Biochemist: A histidine sits in a loop just ahead of the helix that runs through this site. It belongs to our target, a DUF7669 domain-containing protein from Deinococcus, or possibly one domain of it.

The target sequence is: MTCRDEILSVIRRLIQDRPDGEFGLSEVIQAMRTERSPYHKGTIMSYITSFMCANAPSARYRKYNDLERVGRGRYRLREPHWLPS

The starting antibody Fv is: VH: EVQLVESGGGLVQPGGSLRLSCAASGFTFSDYSMNWVRQAPGKGLEWVSYIDPDSDLIYYADSVKGRFTISRDNAKNSLYLQMNSLRAEDTAVYYCARTNSDDSGSFYFDHWGQGTLVTVSS VL: DIQLTQSPSSLSASVGDRVTITCQASQDIDGELNWYQQKPGKAPKLLIYDATKLHTGVPSRFSGSGSGTDFTFTISSLQPEDIATYYCQQSYAGPETTFGGGTKVEIK

Modelled complex:
Amino acid sequence: MTCRDEILSVIRRLIQDRPDGEFGLSEVIQAMRTERSPYHKGTIMSYITSFMCANAPSARYRKYNDLERVGRGRYRLREPHWLPS
Amino acid sequence: EVQLVESGGGLVQPGGSLRLSCAASGFTFSDYSMNWVRQAPGKGLEWVSYIDPDSDLIYYADSVKGRFTISRDNAKNSLYLQMNSLRAEDTAVYYCARTNSDDSGSFYFDHWGQGTLVTVSS
Amino acid sequence: DIQLTQSPSSLSASVGDRVTITCQASQDIDGELNWYQQKPGKAPKLLIYDATKLHTGVPSRFSGSGSGTDFTFTISSLQPEDIATYYCQQSYAGPETTFGGGTKVEIK
């Protein structure tokens, strides 16, 4: 399981009862620590802030458009289509 | 006390190679992302490279991409910069800098080493 | 891609003067702007992070303000030991950070 996969799994659990789909960077870090993730805090931070963030200022190292930054330390899961079937 | 000590600087000819080291102490090195920042004589600061704690995400300034390689050994509390194909414009003091560990998502440098001088000259 | 323009590039002031340095970002960086002091022959030292927050041990005469694109760094009463070059840095782009050109502060 990649760092991205763990992050997304955690995010989906955090937001399942949140209509806006918003979460905090600290919430993801804390949840991954509780679940004994092998990934360190600085790695998780870099994934969320740049590698996975659609509106990250630098596109050079952004690889995925999973997340949108909505404020300082605040993100939203970008699900182009998450409607129930 | 947090300490960062760079070493490995020196005089090298254009096209040559050099390996810089940064020894860390006084903190849990494996929790922190690390950076190299350089400063040419009489000039400002220029970020060079970044490495996360797990060596999963590694970023370079365009000016050094393909020539420099950042790495780390968490068991030895050490950060490295392998510099190849050196050019005169790489002449600078090279600092290692620690990225903060707070949850804000900001990438400010809360501690810096003293720097090591690299001179690339014919 | 985020450029930071510091003004002025240098200044001279008397001990006790209020000193103001500005940093302008090429795009909105929220409040993710940090200030460093570099004394001659020394490594940079963090003074202010996230635009307004003093790093531990930094004297209260140093302050920062601003958000968006326009940021200000202030020394309320310049002291002889404040002779240094001051740099702003954006951390909004995550790991790919950039620095302003620096402002050299001297005593008249």
């Amino acid at each position: 399981m990649t760092c991205r996969d763990e992050i997304l799994s955690v995010i989906r659990r955090l937001i399942q009862d949140r209509p806006d789909g918003e979460f905090g960077l600290s919430e993801v870090i804390q949840a991954m620590r509780t679940e004994r993730s092998p990934y360190h805090k600085g790695t998780i931070m870099s994934y969320i802030t740049s590698f996975m963030c659609a509106n990250a200022p630098s596109a050079r190292y952004r690889k995925y458009n999973d997340l949108e930054r909505v404020g300082r330390g605040r993100y939203r899961l970008r699900e182009p289509h998450w409607l129930p079937s | 006390e947090v300490q960062l000590v760079e070493s490995g600087g020196g005089l090298v000819q254009p096209g040559g190679s050099l390996r810089l080291s940064c020894a860390a102490s006084g903190f849990t090195f494996s929790d922190y992302s690390m950076n190299w920042v350089r400063q040419a004589p009489g000039k400002g600061l220029e970020w060079v490279s970044y490495i996360d704690p797990d060596s999963d995400l590694i970023y370079y300034a365009d000016s050094v991409k393909g020539r420099f390689t950042i790495s780390r050994d968490n068991a030895k509390n050490s950060l490295y910069l392998q510099m190849n194909s050196l050019r005169a414009e790489d002449t600078a003091v090279y600092y290692c800098a620690r990225t903060n560990s707070d949850d804000s998502g900001s990438f400010y440098f809360d501690h810096w080493g003293q720097g090591t001088l690299v001179t690339v000259s014919s | 891609d985020i450029q930071l323009t510091q003004s002025p590039s240098s200044l001279s002031a008397s001990v006790g003067d209020r000193v103001t340095i500005t940093c302008q970002a090429s795009q909105d960086i929220d409040g993710e702007l940090n200030w460093y002091q570099q004394k001659p022959g020394k490594a940079p030292k963090l003074l202010i992070y996230d635009a307004t927050k003093l790093h531990t041990g930094v004297p209260s005469r140093f302050s920062g303000s601003g958000s968006g694109t326009d940021f200000t760094f202030t020394i309320s009463s310049l002291q002889p030991e404040d002779i240094a070059t001051y740099y702003c840095q954006q951390s909004y782009a995550g790991p790919e950070t950039t620095f302003g050109g620096g402002t050299k502060v001297e005593i008249k």

Structural biologist: Nothing here is measured: every structure and outcome is a computed prediction. H: and L: mark the binder's heavy and light chains, and target residues, like that histidine, H40, have no prefix. Numbering is sequential along each chain. The baseline is the best design so far.

Biochemist: What does H:D54Q + H:D103F do?

Structural biologist: It scores far below the baseline. Originally, H:D54 in CDR-H2 hydrogen-bonds to H40 and T43, while H:D103 in CDR-H3 forms a salt bridge with K41. The edited complex has no reliable predicted arrangement, so neither edit can be singled out.

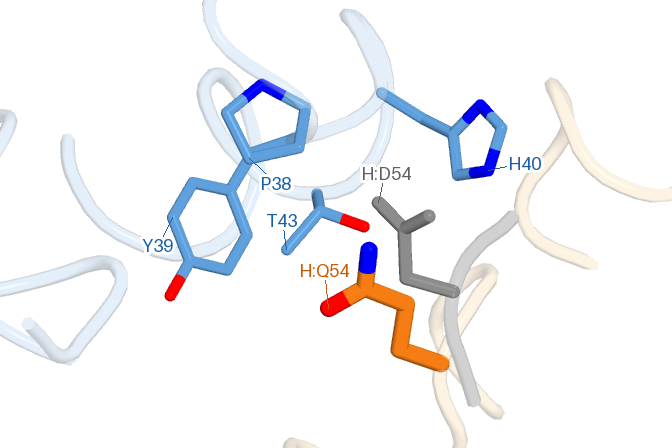
H:D54Q beside target P38, Y39, H40 and T43, with the old side chain gray, the new one orange and target residues blue. Only one of the repeated predictions is pictured each time, with dashes for its possible hydrogen bonds; some don't hold up in repeat predictions, and the text doesn't count them.

Biochemist: And H:D54E + H:S101V?

Structural biologist: This also falls far below, again without a dependable placement. Glutamate keeps the charge but may overreach aspartate's hydrogen-bond partners. Alternatively, branched valine may disturb CDR-H3, where the H:S101 backbone bonds to K41.

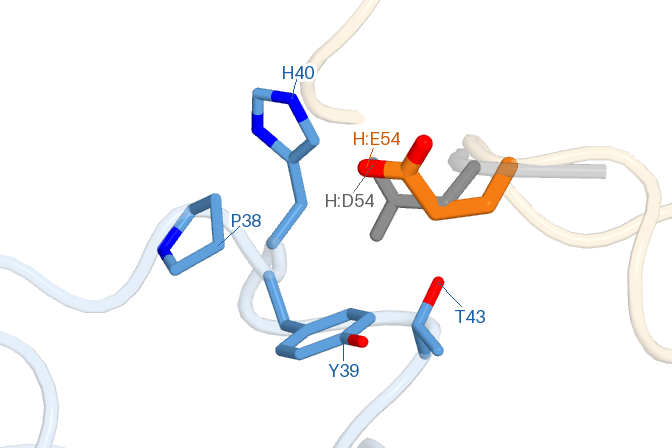
H:D54E with target P38, Y39, H40 and T43.

Biochemist: How about H:S101G + L:D50E?

Structural biologist: The pair scores level with the baseline. Glycine keeps the bond to K41, which needs only backbone, and the longer acid in CDR-L2 still pairs with R72.

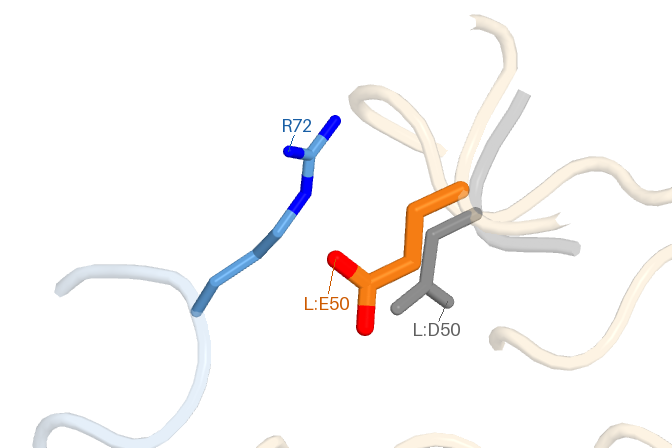
L:D50E with target R72.

Biochemist: What comes of H:L57I + L:G94F?

Structural biologist: It scores above the baseline and replaces it. Isoleucine lies against S46, Y47 and F51, as leucine does. In CDR-L3, phenylalanine grazes S46, T49 and S50, where glycine has no steady contact. H:Y59 gains F51, and H:S101 trades its K41 bond for contact with M45. Fuller coverage of the helix may be the benefit.

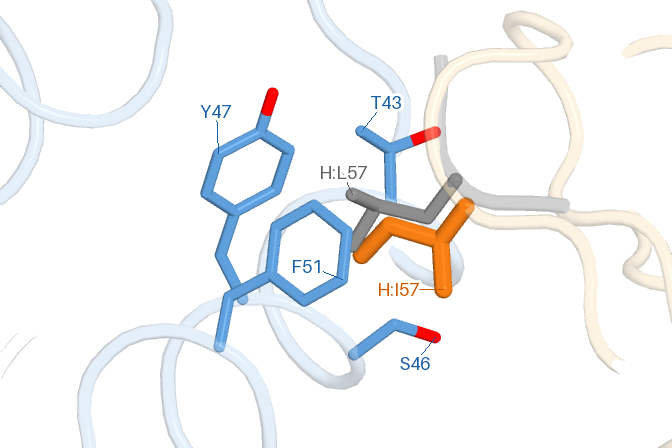
H:L57I with target T43, S46, Y47 and F51.

Biochemist: Where does H:I58K + H:S104D + L:E96D land?

Structural biologist: Above the baseline, so all three carry forward. Position H:58 has no steady target contact either way. H:D104 only brushes the target, but brings an acid near R72. The shorter L:D96 keeps its S58 hydrogen bond, R60 salt bridge and Y61 contact while settling against S58. The H:S101 bond to K41 returns too. No single edit can take the credit.

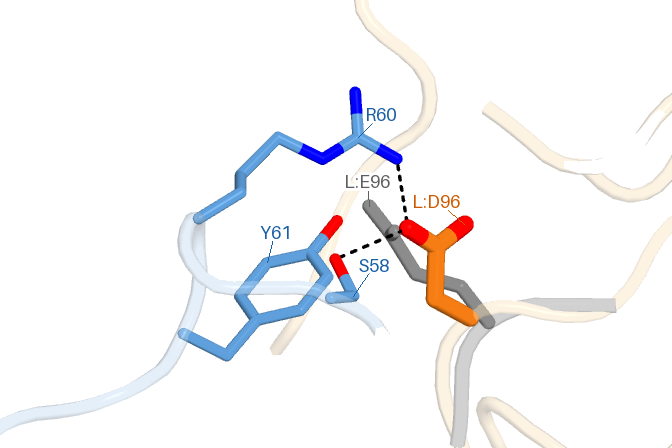
L:E96D with target S58, R60 and Y61.

Biochemist: What about H:S33K + L:Y92D + L:F94T?

Structural biologist: That step scores far below the baseline. Lysine in CDR-H1 presses on G42, which serine only skims. L:D92 forms a salt bridge with R69 but gives up the tyrosine ring that lies against R69 and P57, and L:T94 scarcely reaches S50. The H:D103 bridge to K41 and the contacts with M45 disappear. Crowding at G42 or the loss of the rings could be responsible.

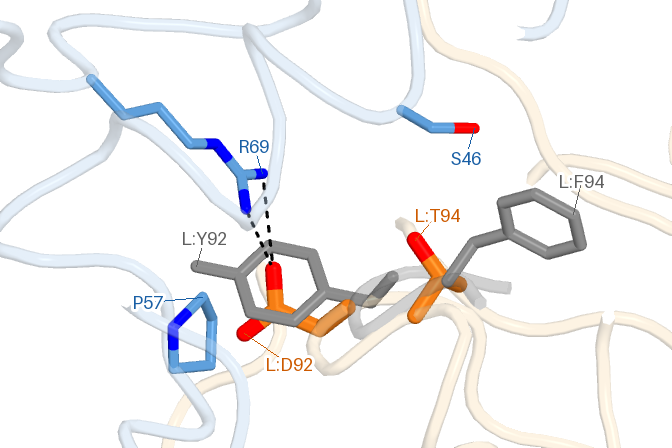
L:Y92D + L:F94T with target S46, P57 and R69.

Biochemist: And H:P53T + H:D102V?

Structural biologist: Far below as well. H:P53 fits against H40, G42 and T43, whereas threonine just grazes H40, and neighbouring H:D52 loses its close fit on T43. H:D102 has only faint contacts and valine no steady ones, so I suspect the proline, whose ring may hold CDR-H2 in shape.

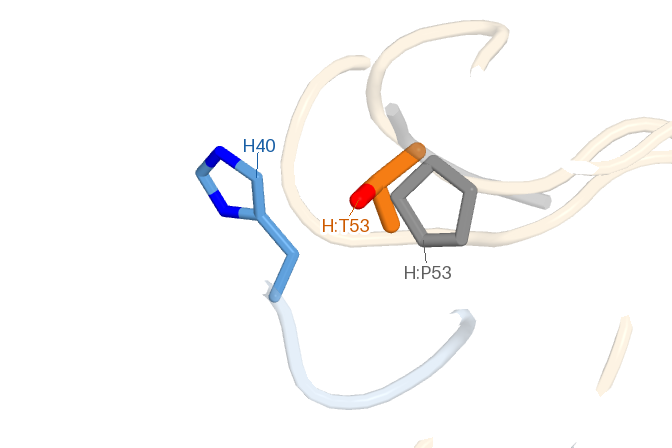
H:P53T with target H40, the old binder laid onto the new pose.

Biochemist: How does H:I57L + L:E32D fare?

Structural biologist: It roughly ties the baseline. Leucine covers the same residues as isoleucine, and the shorter CDR-L1 acid switches its salt bridge from R69 to R72, though H:Y59 loses its S50 bond and F51 contact. This hints that L:F94 drives the earlier gain, but the second edit prevents a clean comparison.

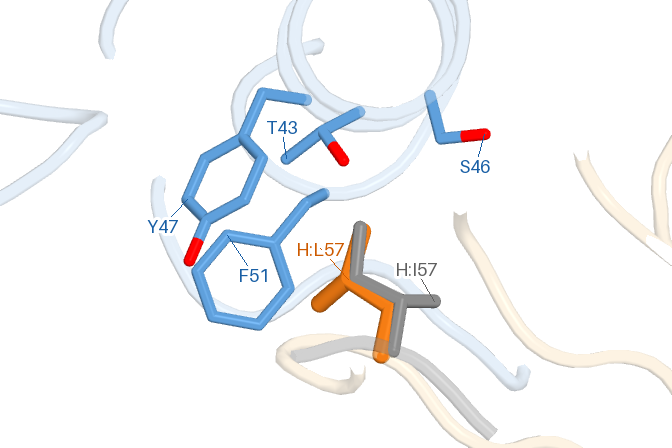
H:I57L with target T43, S46, Y47 and F51.

Biochemist: What happens with H:D52Y + L:E32F?

Structural biologist: The design drops far below the baseline. Tyrosine spreads over T43, S46 and Y47 but loses aspartate's hydrogen bond to T43. H:P53 comes away from G42 and T43, and H:D54 from Y39, suggesting that the ring wedges the loop off. L:F32 still meets R72 but cannot keep the R69 salt bridge.

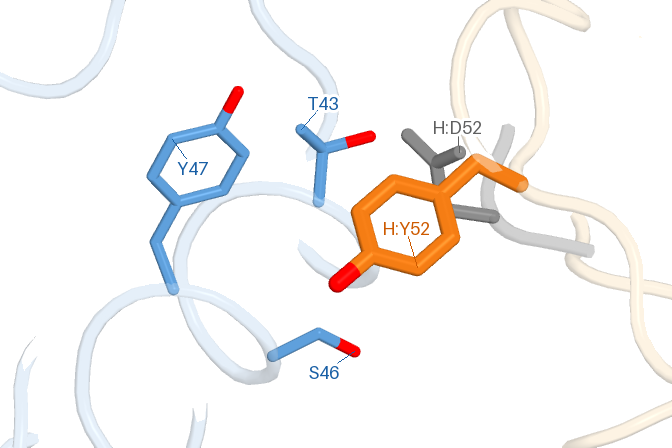
H:D52Y with target T43, S46 and Y47.

Biochemist: And H:S101W + H:S106T?

Structural biologist: This one scores above and becomes the baseline. Tryptophan keeps the backbone bond to K41 and covers G42 as well as M45; a glycine leaves the helix surface open to a flat ring. H:T106, like serine, hardly touches the target. H:Y50 gains a bond to the G42 backbone, and H:D104 settles on R72 and bonds backbone to backbone with G73, although H:F107 leaves M45. Tryptophan is the likelier cause, but it is not isolated.

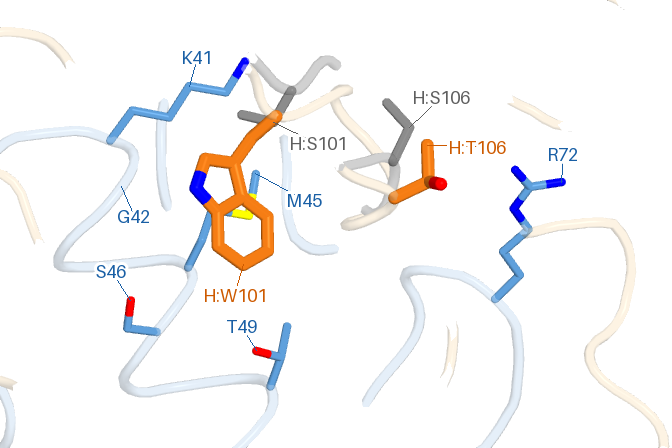
H:S101W + H:S106T with target K41, G42, M45, S46, T49 and R72.

Biochemist: What does H:D54N + L:D30E give?

Structural biologist: A score on par with the baseline. Asparagine, about aspartate's size, bonds to T43 and the backbones of P38 and H40, so charge seems dispensable there. In CDR-L1, the acid swaps contact with R72 for a salt bridge to R69.

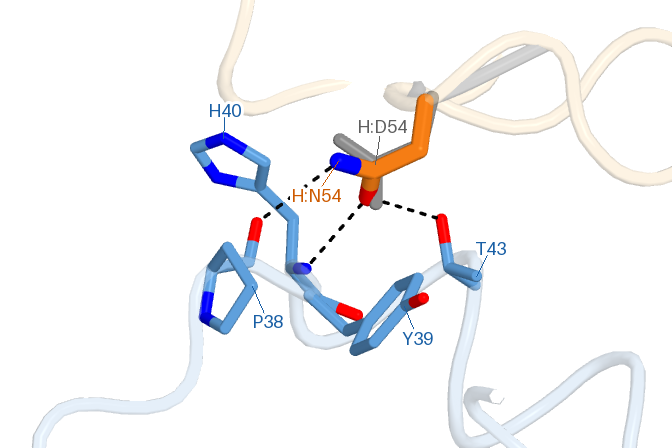
H:D54N with target P38, Y39, H40 and T43.

Biochemist: And H:D104Q + H:T106I?

Structural biologist: Essentially unchanged. Glutamine loses the R72 salt bridge but still rests on that arginine and keeps the G73 backbone bond. L:D30 picks up a bridge to R72, perhaps compensating. Position H:106 stays peripheral.

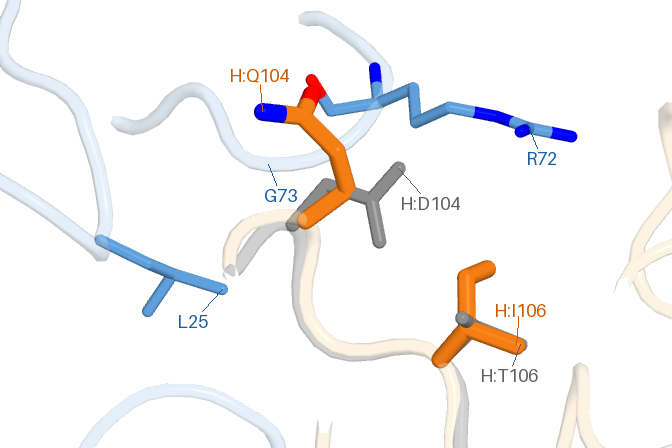
H:D104Q + H:T106I with target L25, R72 and G73.

Biochemist: How about H:I57W + H:Y59W?

Structural biologist: Together they score below the baseline. H:W57 meets the same S46, Y47 and F51 as isoleucine. H:W59 keeps Y61 and reaches S46, but loses tyrosine's hydrogen bond and contact with S50. Two bulky rings so close together may fit this stretch of helix poorly.

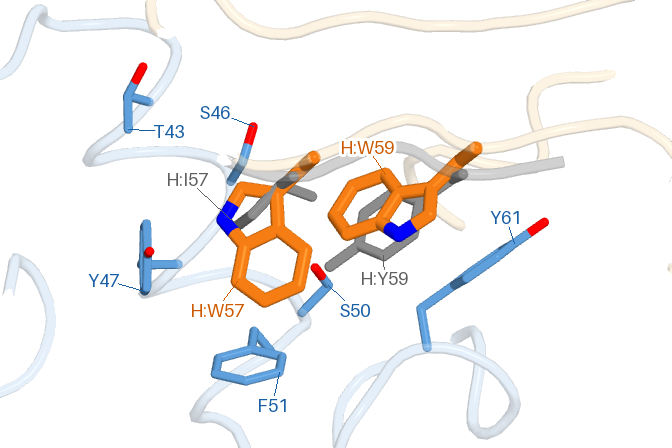
H:I57W + H:Y59W with target T43, S46, Y47, S50, F51 and Y61.

Biochemist: What follows from H:P53I + H:D104E?

Structural biologist: A score far below the baseline. Isoleucine only skims H40 and T43, and H:Y50 loses its bonds to G42 and S46. Glutamate slips from aspartate's hold on R72 and G73. Both proline replacements accompany large drops, though each has a partner edit.

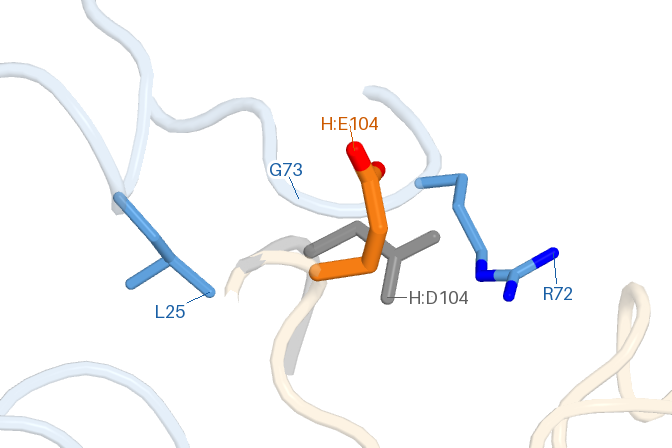
H:D104E with target L25, R72 and G73.

Biochemist: And H:Y50R + H:D104E + L:G31A?

Structural biologist: They come in far below the baseline. Here H:E104 keeps aspartate's contacts, and L:A31 merely brushes R72, as glycine does. Arginine at H:50 still bonds to S46 but loses the ring contact there and the G42 backbone bond, while H:D52 shifts from T43 to S46. That points to disruption of CDR-H2, without clearing glutamate.

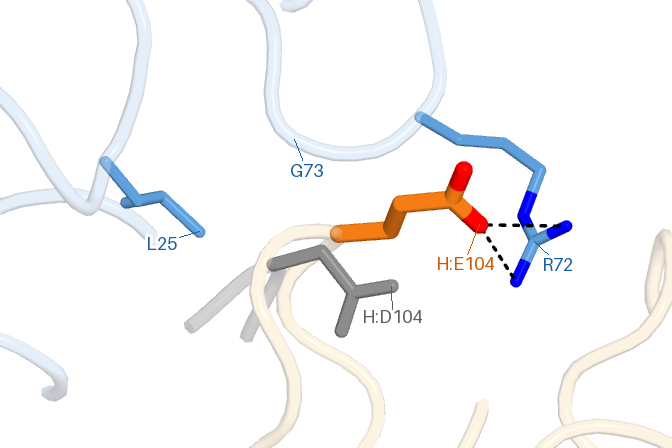
H:D104E with target L25, R72 and G73.

Biochemist: Where does H:D54H + H:D102M + H:D103S stand?

Structural biologist: About even with the baseline. Histidine bonds to the P38 and H40 backbones and lies against Y39, H40 and T43. Position H:102 stays marginal, and H:S103 gives up the K41 salt bridge, apparently at little cost. With histidine tolerated, size alone cannot explain the glutamine and glutamate results; their flexibility or their partner edits might.

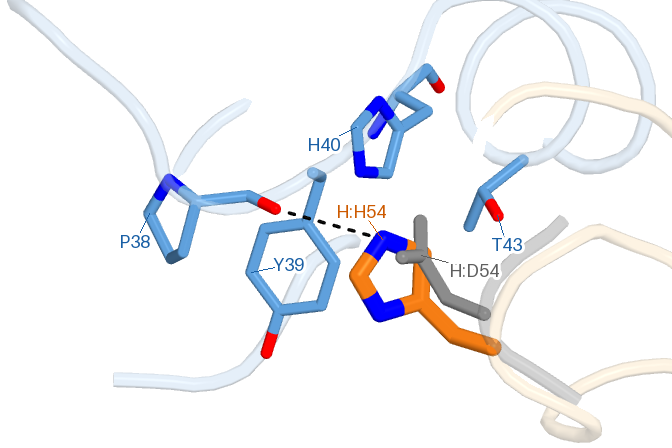
H:D54H with target P38, Y39, H40 and T43.

Biochemist: Which design is best overall?

Structural biologist: The one carrying H:L57I + H:I58K + H:S101W + H:S104D + H:S106T + L:G94F + L:E96D. It scores far above the start, with a confidently predicted interface.

Its sequence is: VH: EVQLVESGGGLVQPGGSLRLSCAASGFTFSDYSMNWVRQAPGKGLEWVSYIDPDSDIKYYADSVKGRFTISRDNAKNSLYLQMNSLRAEDTAVYYCARTNWDDDGTFYFDHWGQGTLVTVSS VL: DIQLTQSPSSLSASVGDRVTITCQASQDIDGELNWYQQKPGKAPKLLIYDATKLHTGVPSRFSGSGSGTDFTFTISSLQPEDIATYYCQQSYAFPDTTFGGGTKVEIK

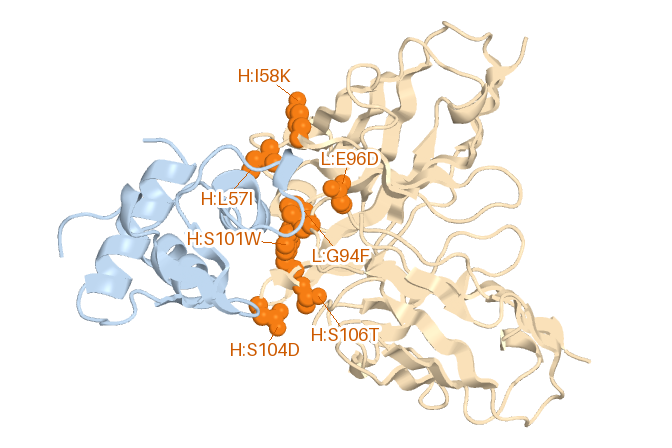
The whole final complex, with the target pale blue, the binder pale orange and side chains that differ from the start as orange spheres.

Biochemist: So what does this target want from a binder?

Structural biologist: The predictions favor a close-fitting CDR-H2 around H40, G42 and T43: tyrosine at H:50, aspartate at H:52, proline at H:53, and aspartate, asparagine or histidine at H:54. Along the helix, they favor isoleucine or leucine at H:57, tyrosine at H:59, tryptophan at H:101 over G42 and M45, and phenylalanine at L:94 by S46 and S50. L:Y92 covers P57 and R69.

Acids suit the surrounding arginines: H:D62 and L:D96 at R60, L:E32 at R69, and L:D50 and H:D104 at R72. Individual salt bridges often appear expendable, however.

Avoid replacing the proline, adding bulk or positive charge at H:33, H:50 or H:52, pairing tryptophans at H:57 and H:59, or stripping the CDR-L3 rings. Be wary of glutamine or glutamate at H:54 and glutamate at H:104. Since every step combines edits, each of these preferences is an inference.